# Tuning a minibinder against the phosphatase SixA

The target was the phosphohistidine phosphatase SixA from Oceanospirillales, and the starting design was a 66-residue minibinder. Every structure and binding effect described here was computed, not measured.

Target sequence: MLTDAMPKLVIVRHGQANPGADHDAERTLTATGEQEARLAGEWLAGRLHAPRIYSSPYRRAFQTAGLIATELQAEVQTMPWLTPDIAPNLVADQIINANSDLILVSHQPLVGRIESLMVDAQDLGQMWATAECRILEADLFAPGCMQLLSSWYPRH

Starting design: SVDLADLNGPEREAVLARRAVKKFMEGRLRKIQAMLGEALSEGSSEVIVQRIRRTIARTKEIIKGL

In silico complex, binder last:
């Protein structure tokens, strides 16, 4: 059920991750990646109202989401439709009914493809930095109908 | 409409890609229109109804440009 408030959609690429896992989904954040995620959470603080956090179940995304959640005092839920190989139109189907500020923690290339779909109605995608955050706004989370409000990425 | 038989490979791919985007957006329009019907049935506030109506208008505009 929609509310009177105009919610924000935040898209986040996971922080820097270790290369060395037997299974890609089990790769963890580096110490740098953990700090990137904390800084992302600090930047998001005060920019959102009572956000929910949806994360890819891949370890590096879930770790990123957890560190952001600590900064925001928010809850994290994993969603299988945020893994790297998902078509961005499936993400759009899942979020159209969102009624509050929402943070999606996912992976390259999907994060760029989601932004391009929601802003431009095109599945083009761009390269994002690790832990990069982009805040979109519109009446509804609908393809082609959203505008980029602000963005942040870690500087090293 | 364009006859695909008259197009070279790249031209044909471009036409097919545009048609796929248009079909996807038409499906989205139907879903948003259903959201409007639900909002009206539930007695949602005028603010909510107008947000959905503006989204319908924007989606129709995008489709018209395809």
């Amino acid at each position: 059920m929609l509310t009177d408030a105009m919610p924000k959609l935040v898209i986040v690429r996971h922080g820097q991750a270790n290369p060395g896992a037997d299974h890609d989904a089990e790769r963890t954040l580096t110490a740098t990646g953990e700090q990137e995620a904390r800084l992302a959470g600090e930047w998001l603080a005060g920019r959102l109202h009572a956000p929910r956090i949806y994360s890819s179940p891949y370890r590096r995304a879930f770790q990123t989401a957890g560190l952001i959640a600590t900064e925001l005092q928010a809850e994290v839920q994993t969603m299988p439709w945020l893994t790297p190989d998902i078509a961005p139109n499936l993400v759009a189907d899942q979020i159209i009914n969102a009624n509050s500020d929402l943070i999606l923690v996912s992976h390259q290339p999907l994060v760029g493809r989601i932004e391009s779909l929601m802003v431009d109605a095109q599945d083009l995608g761009q390269m994002w930095a690790t832990a990069e955050c982009r805040i979109l706004e519109a009446d509804l989370f609908a393809p082609g109908c959203m505008q980029l409000l602000s963005s942040w990425y870690p500087r090293h | 409409s364009v006859d695909l038989a008259d197009l070279n490979g790249p031209e044909r791919e471009a036409v097919l890609a545009r048609r796929a985007v248009k079909k996807f957006m038409e499906g989205r329009l139907r879903k948003i229109q259903a959201m409007l019907g639900e909002a009206l049935s539930e007695g949602s506030s005028e603010v909510i109804v107008q947000r959905i109506r503006r989204t319908i208008a924007r989606t129709k505009e995008i489709i018209k440009g395809l």

The binder lay against the target with two helices. On helix 1, F24, M25 and R28 gathered around target P143, with F24 also touching target N89 and R28 forming a salt bridge to target D93. Farther along, K31 rested on target I96 and M35 on target L140.

On helix 2, V47 touched target D4, while R51 hydrogen-bonded to the backbone of target T3, A5 and D139. R54 paired with the charge of target D139, T55 met target L140, and R58 and I62 lay along the target loop containing G144 and C145.

Each step made one or more substitutions in the running best, initially this design. Residues belong to the binder unless marked as the target's.

## 1. R54K

R54K gave a large predicted loss and was discarded. The arginine had formed a salt bridge with target D139, which the lysine hardly reached. R51 picked up a salt bridge to that aspartate, but this did not compensate. Since the positive charge was preserved, arginine's length and forked guanidinium group probably mattered here.

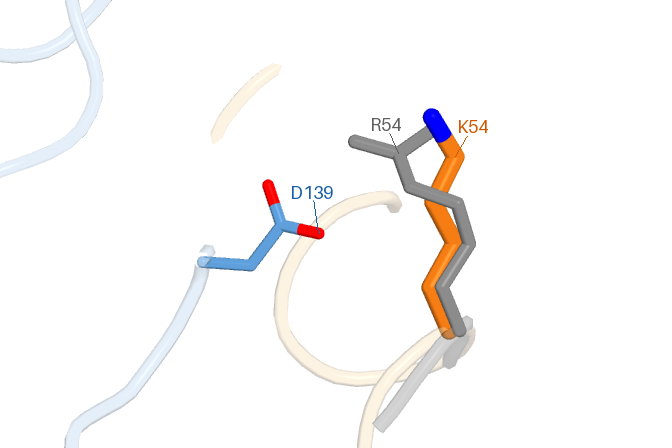
R54K beside target D139, with the old side chain in gray, the new one in orange and the target in blue. Each close-up shows one of several predicted models, with close polar atoms joined by dashes; a bond that most other predictions lack is treated as absent in the text.

## 2. R51P

R51P was computed to be strongly unfavorable. Proline still lay against target D139, but the hydrogen bonds to the backbone of target T3, A5 and D139 disappeared. Proline cannot donate such bonds and may also have strained helix 2.

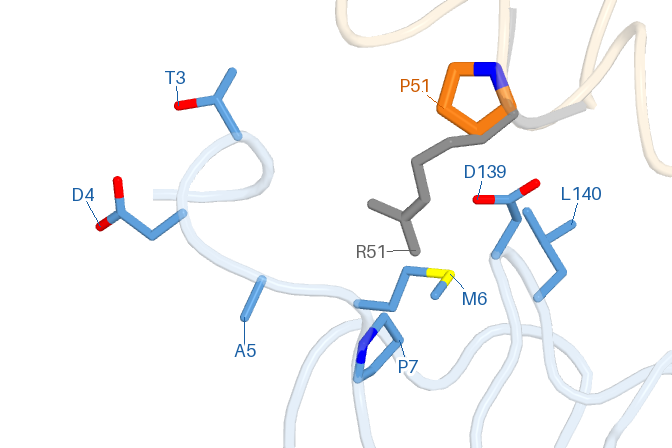
R51P among target residues T3 to P7, D139 and L140.

## 3. V47R+R51K+T55R

A large predicted loss followed V47R+R51K+T55R. The original residues had touched target D4, the neighboring backbone, D139 and L140, but the variant could not be placed reliably. A long, charged arginine may have fitted poorly where T55 met hydrophobic target L140, although no substitution was isolated.

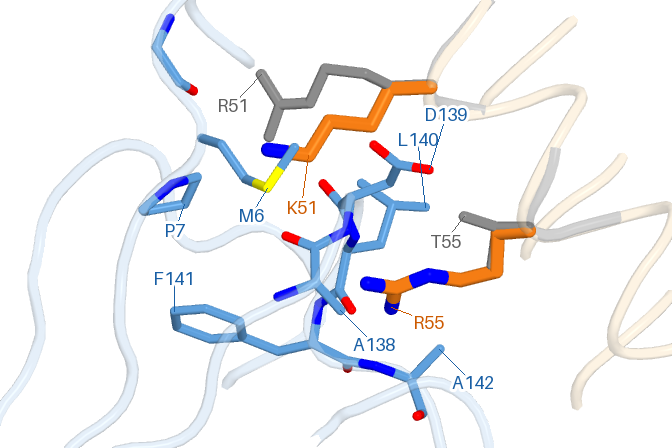
R51K and T55R, overlaid on the earlier design's pose, near target A5 to P7 and A138 to A142.

## 4. I48V

I48V produced a predicted gain and became the running best. Isoleucine at this helix 2 position had made no consistent target contact, whereas valine nestled against target L2 and T3. Valine keeps the branched, nonpolar shape with one carbon fewer, which may have let the target's N-terminal segment settle closer.

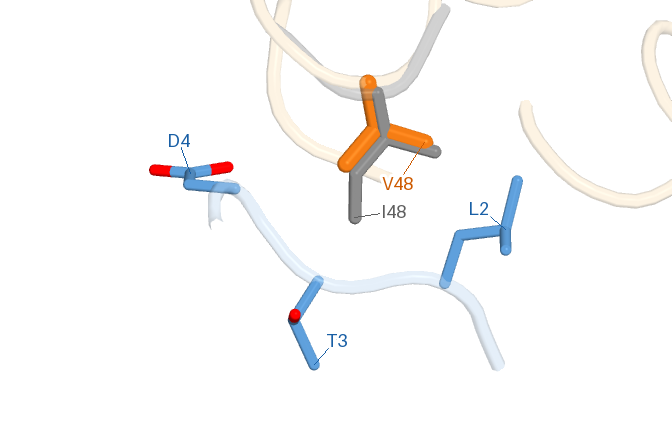
I48V next to target L2, T3 and D4.

## 5. R51I

R51I brought a large predicted loss and was dropped. No dependable binding pose emerged, so the new contacts were unknown. Isoleucine has no side-chain donor, and the likely cost was the hydrogen bonding from arginine to the backbone of target T3, A5 and D139.

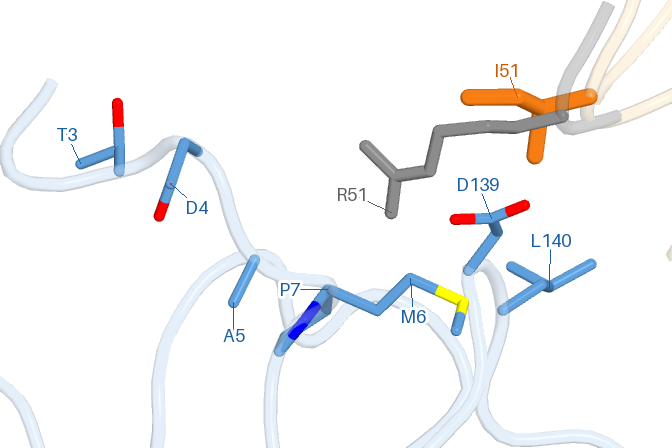
R51I with target T3 to P7, D139 and L140.

## 6. R28M

R28M was computed to be favorable and joined I48V in the running best. Methionine gave up the salt bridge to target D93, kept the contact with target P143 and added one with target I96. Meanwhile K31, a helical turn away, left target I96 and took over the salt bridge. The exchange plausibly suited both residues, placing a nonpolar chain on the hydrophobic patch and lysine beside the acid.

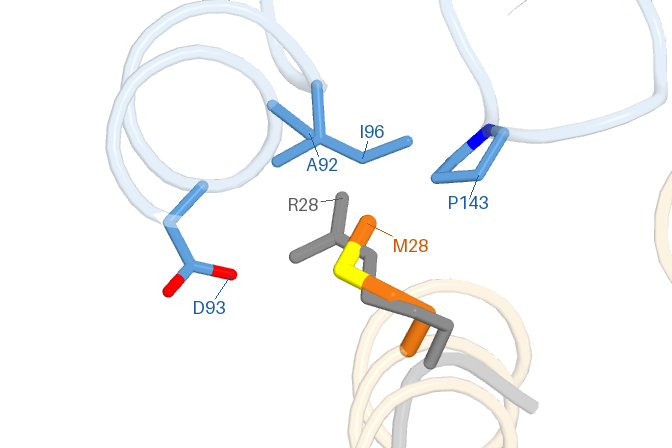
R28M near target A92, D93, I96 and P143.

## 7. I63L

I63L left predicted binding essentially unchanged and was not kept. Neither residue, near the end of helix 2, made lasting contact with the target, so this conservative swap had little apparent way to affect the interface.

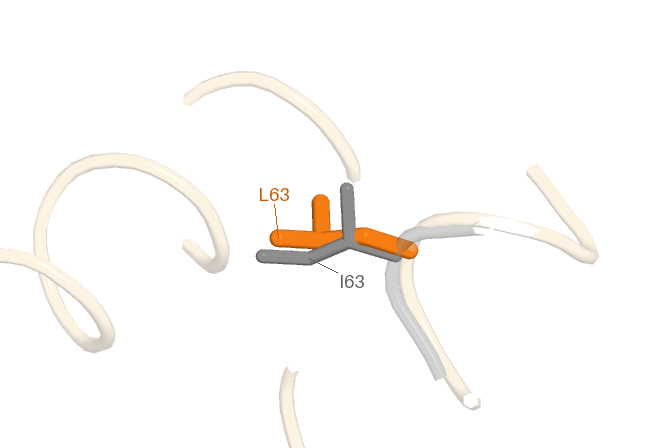
I63L, with no target residue close enough to be drawn.

## 8. F24Y+K31H+R58W

The combination F24Y+K31H+R58W was computed to be highly unfavorable. In the running best, F24 had touched target N89, L117 and P143, K31 had paired with target D93, and R58 had hydrogen-bonded to the backbone of target G144. The variant had no trustworthy pose. An added hydroxyl in a largely nonpolar site or a bulky indole against the loop could have interfered, but the effects could not be separated.

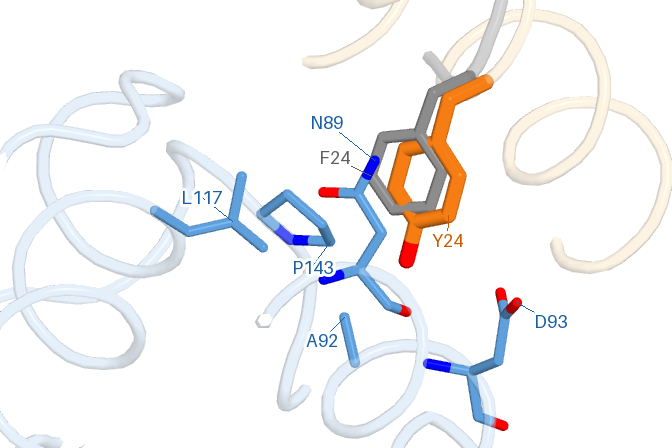
F24Y, superimposed on the earlier design's pose, among target N89, A92, D93, L117 and P143.

## 9. M25Y+S45K+R51Y

With M25Y+S45K+R51Y came a large predicted loss. M25 had rested on target P143, the loop residue S45 had hydrogen-bonded to target D4, and R51 had held the target backbone. The new arrangement was too uncertain to read. Earlier single substitutions made position 51 a reasonable suspect, since tyrosine cannot reproduce arginine's array of donors.

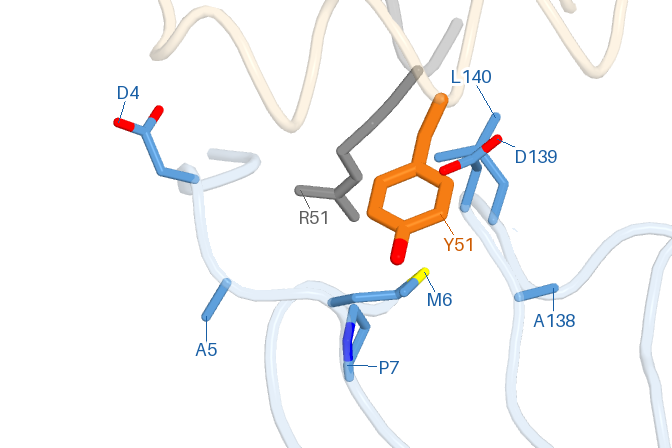
R51Y, laid onto the earlier design's pose, near target D4 to P7 and A138 to L140.

## 10. G37E+V47E+R51K

G37E+V47E+R51K was computed to be roughly neutral, and the running best stood. E37 had no stable target contact, and E47 touched target D4 as valine had. K51 retained the backbone hydrogen bonds to target T3 and A5, though not the one to target D139. Lysine could therefore serve here, at least in this company, suggesting that R51K alone did not explain step 3.

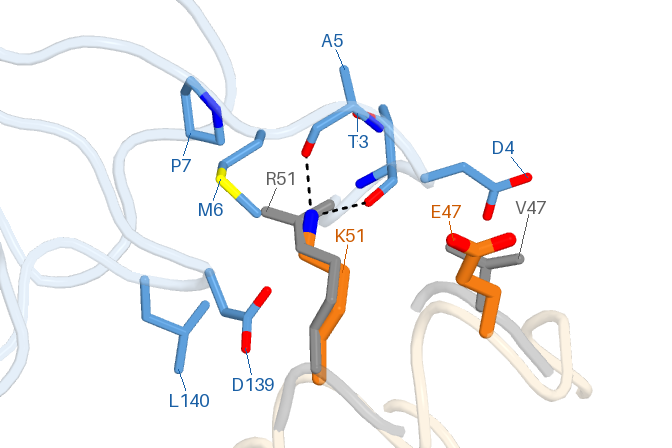
R51K and V47E beside target T3 to P7, D139 and L140.

## 11. D3N+K23P+V48T

Neither a predicted gain nor a loss came of D3N+K23P+V48T, which was set aside. Positions 3 and 23 had no regular target partners before or after. T48 lost valine's contacts with target L2 and T3, while M28 added contact with target D93, and R51 reached target M6 and hydrogen-bonded to the backbone of target D4. These shifts may have offset each other, or valine's contacts may have mattered little.

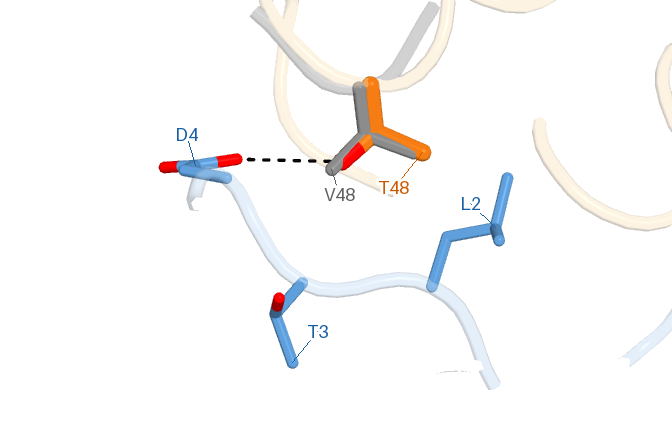
V48T alongside target L2, T3 and D4.

## 12. V21M+K23R+K60E

V21M+K23R+K60E yielded a predicted gain, and all three substitutions entered the running best. Valine had only grazed target A121, but the longer methionine spread across target L117, A121 and Q122. I62 also gained contact with target A121. Positions 23 and 60 remained off the interface, so the added packing was the likeliest explanation, although V21M was never tested alone.

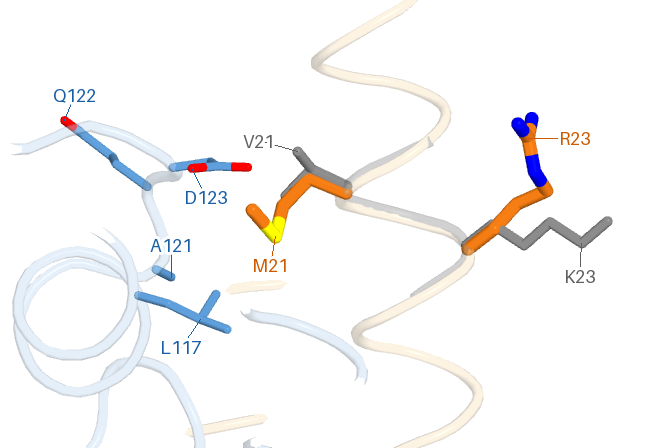
V21M and K23R with target L117, A121, Q122 and D123.

## 13. I32T+I52L+R58M

Predicted binding held about level with I32T+I52L+R58M, so it was not adopted. T32 loosened the contact with target I96, and M28 shifted from that residue to target D93. L52 settled against target L2 and L140, where isoleucine had only brushed the latter. M58 lost the backbone hydrogen bond to target G144 but stayed against target C145. New packing may have balanced what was given up.

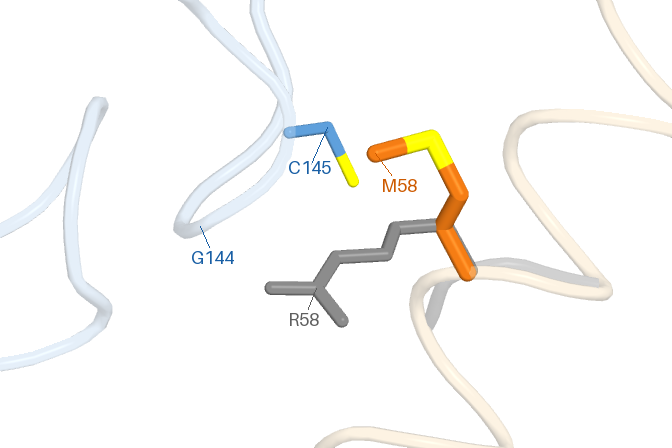
R58M beside target G144 and C145.

## 14. K31Y

K31Y made no appreciable difference to the prediction, and lysine stayed. Tyrosine traded the salt bridge with target D93 for packing against target I96 and N97, plus a hydrogen bond to the latter. The salt bridge thus appeared replaceable when other interactions took its place.

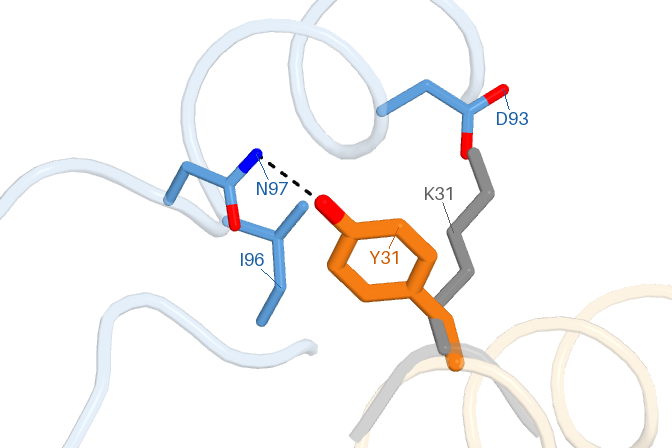
K31Y near target D93, I96 and N97.

## 15. M21L+R23P+V47R

M21L+R23P+V47R was computed to be unfavorable. The shorter, branched L21 only skimmed target L117 and A121, and R47 lost valine's contact with target D4. Either change could have contributed. Position 23 still had no target partner, and although proline can disturb a helix, it had been tolerated there in step 11.

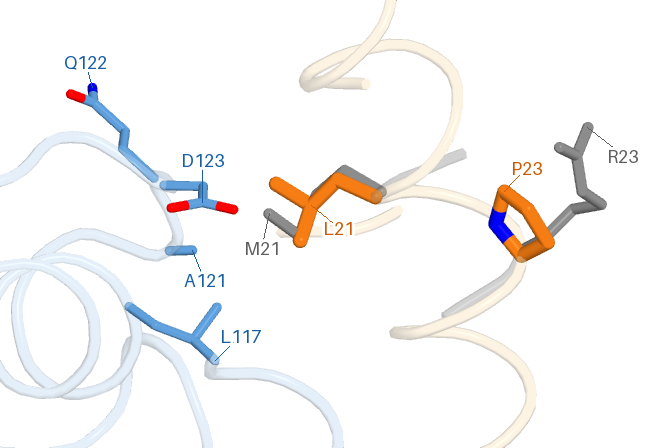
M21L and R23P with target L117, A121, Q122 and D123.

## 16. R51Y+T55M+R58I

R51Y+T55M+R58I led to a large predicted loss. It removed the arginines that had bonded to the backbone of target T3, D139 and G144, and enlarged the residue facing target L140. With no reliable pose, the cause remained uncertain, but the result matched the other variants lacking arginine or lysine at position 51.

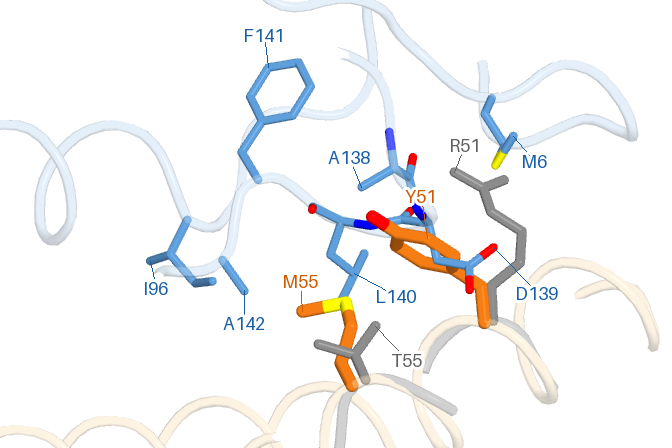
R51Y and T55M, placed on the earlier design's pose, near target M6, I96 and A138 to A142.

## 17. S1N+Q33E+V48E

The computed effect of S1N+Q33E+V48E was close to neutral, leaving the running best in place. Positions 1 and 33 stayed out of the interface, and E48 lost the contact with target L2. R51 exchanged its backbone hydrogen bond to target D139 for a salt bridge and gained a bond to the backbone of target D4. Valine's packing again seemed dispensable, so it did not fully explain the predicted gain in step 4.

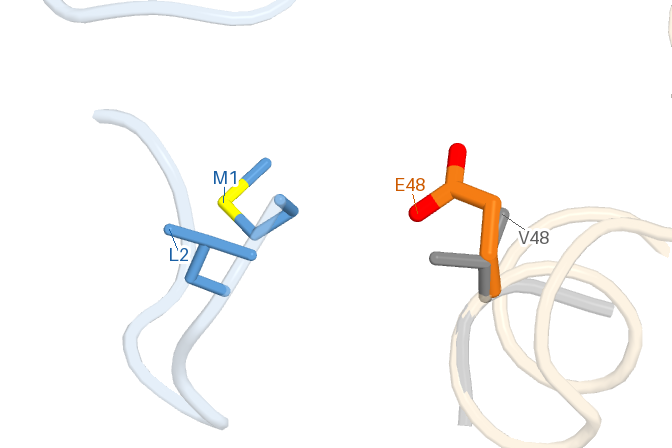
V48E next to target M1 and L2.

## 18. K31R

K31R was computed to be about neutral and was not retained. Arginine preserved the salt bridge with target D93 and added a hydrogen bond to that residue's backbone. The extra bond brought no evident benefit, perhaps because it merely replaced one with water.

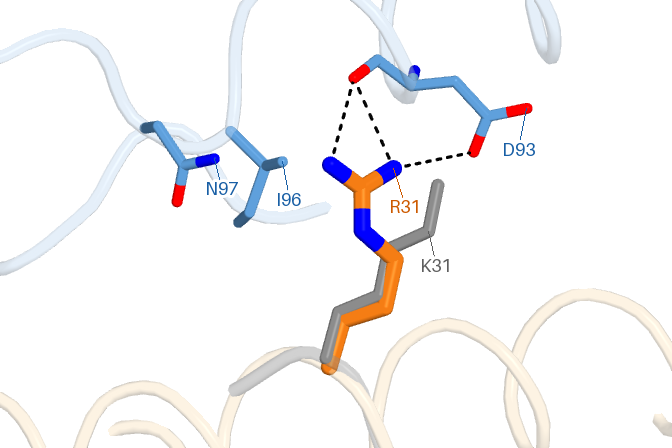
K31R beside target D93, I96 and N97.

## The final design and what the target favored

The overall best design carried V21M+K23R+R28M+I48V+K60E, accumulated in steps 4, 6 and 12. It showed a large predicted gain over the start, and its interface was modelled with confidence.

Final design: SVDLADLNGPEREAVLARRAMKRFMEGMLRKIQAMLGEALSEGSSEVVVQRIRRTIARTEEIIKGL

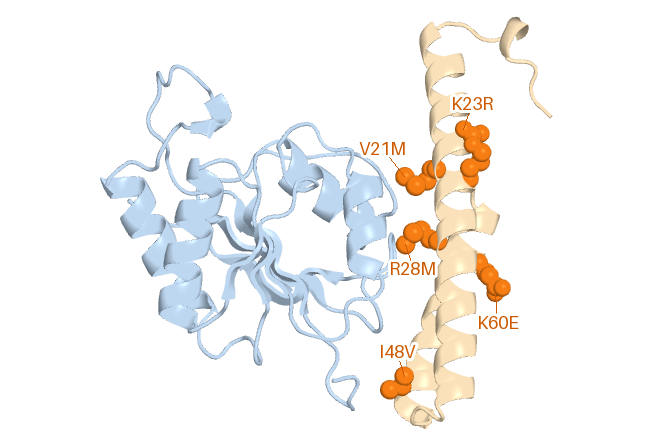
The final complex, with the target in pale blue, the binder in pale orange and the side chains that differ from the start as orange spheres.

On helix 1, the predictions favored flexible, nonpolar side chains: methionine at position 28 against target I96 and P143, and probably methionine at 21, reaching target L117, A121 and Q122. F24, M25, I32 and M35 completed this hydrophobic face, though their individual contributions were not tested. Position 31 accepted lysine or arginine paired with target D93, or tyrosine bonded to target N97.

On helix 2, they favored long, positively charged hydrogen-bond donors. Position 54 preferred arginine over lysine for target D139. Position 51 called for arginine, or lysine in one combination, to hold the backbone of the target's N-terminal segment. Valine was better than isoleucine at 48, while threonine or glutamate there, and methionine at 58, were tolerated alongside other substitutions.

The clearest choices to avoid, by these predictions, were proline or isoleucine at 51 and lysine at 54. Tyrosine at 51, larger residues at 55 and arginine at 47 each recurred in unfavorable combinations and so merited caution, though none was isolated as the cause.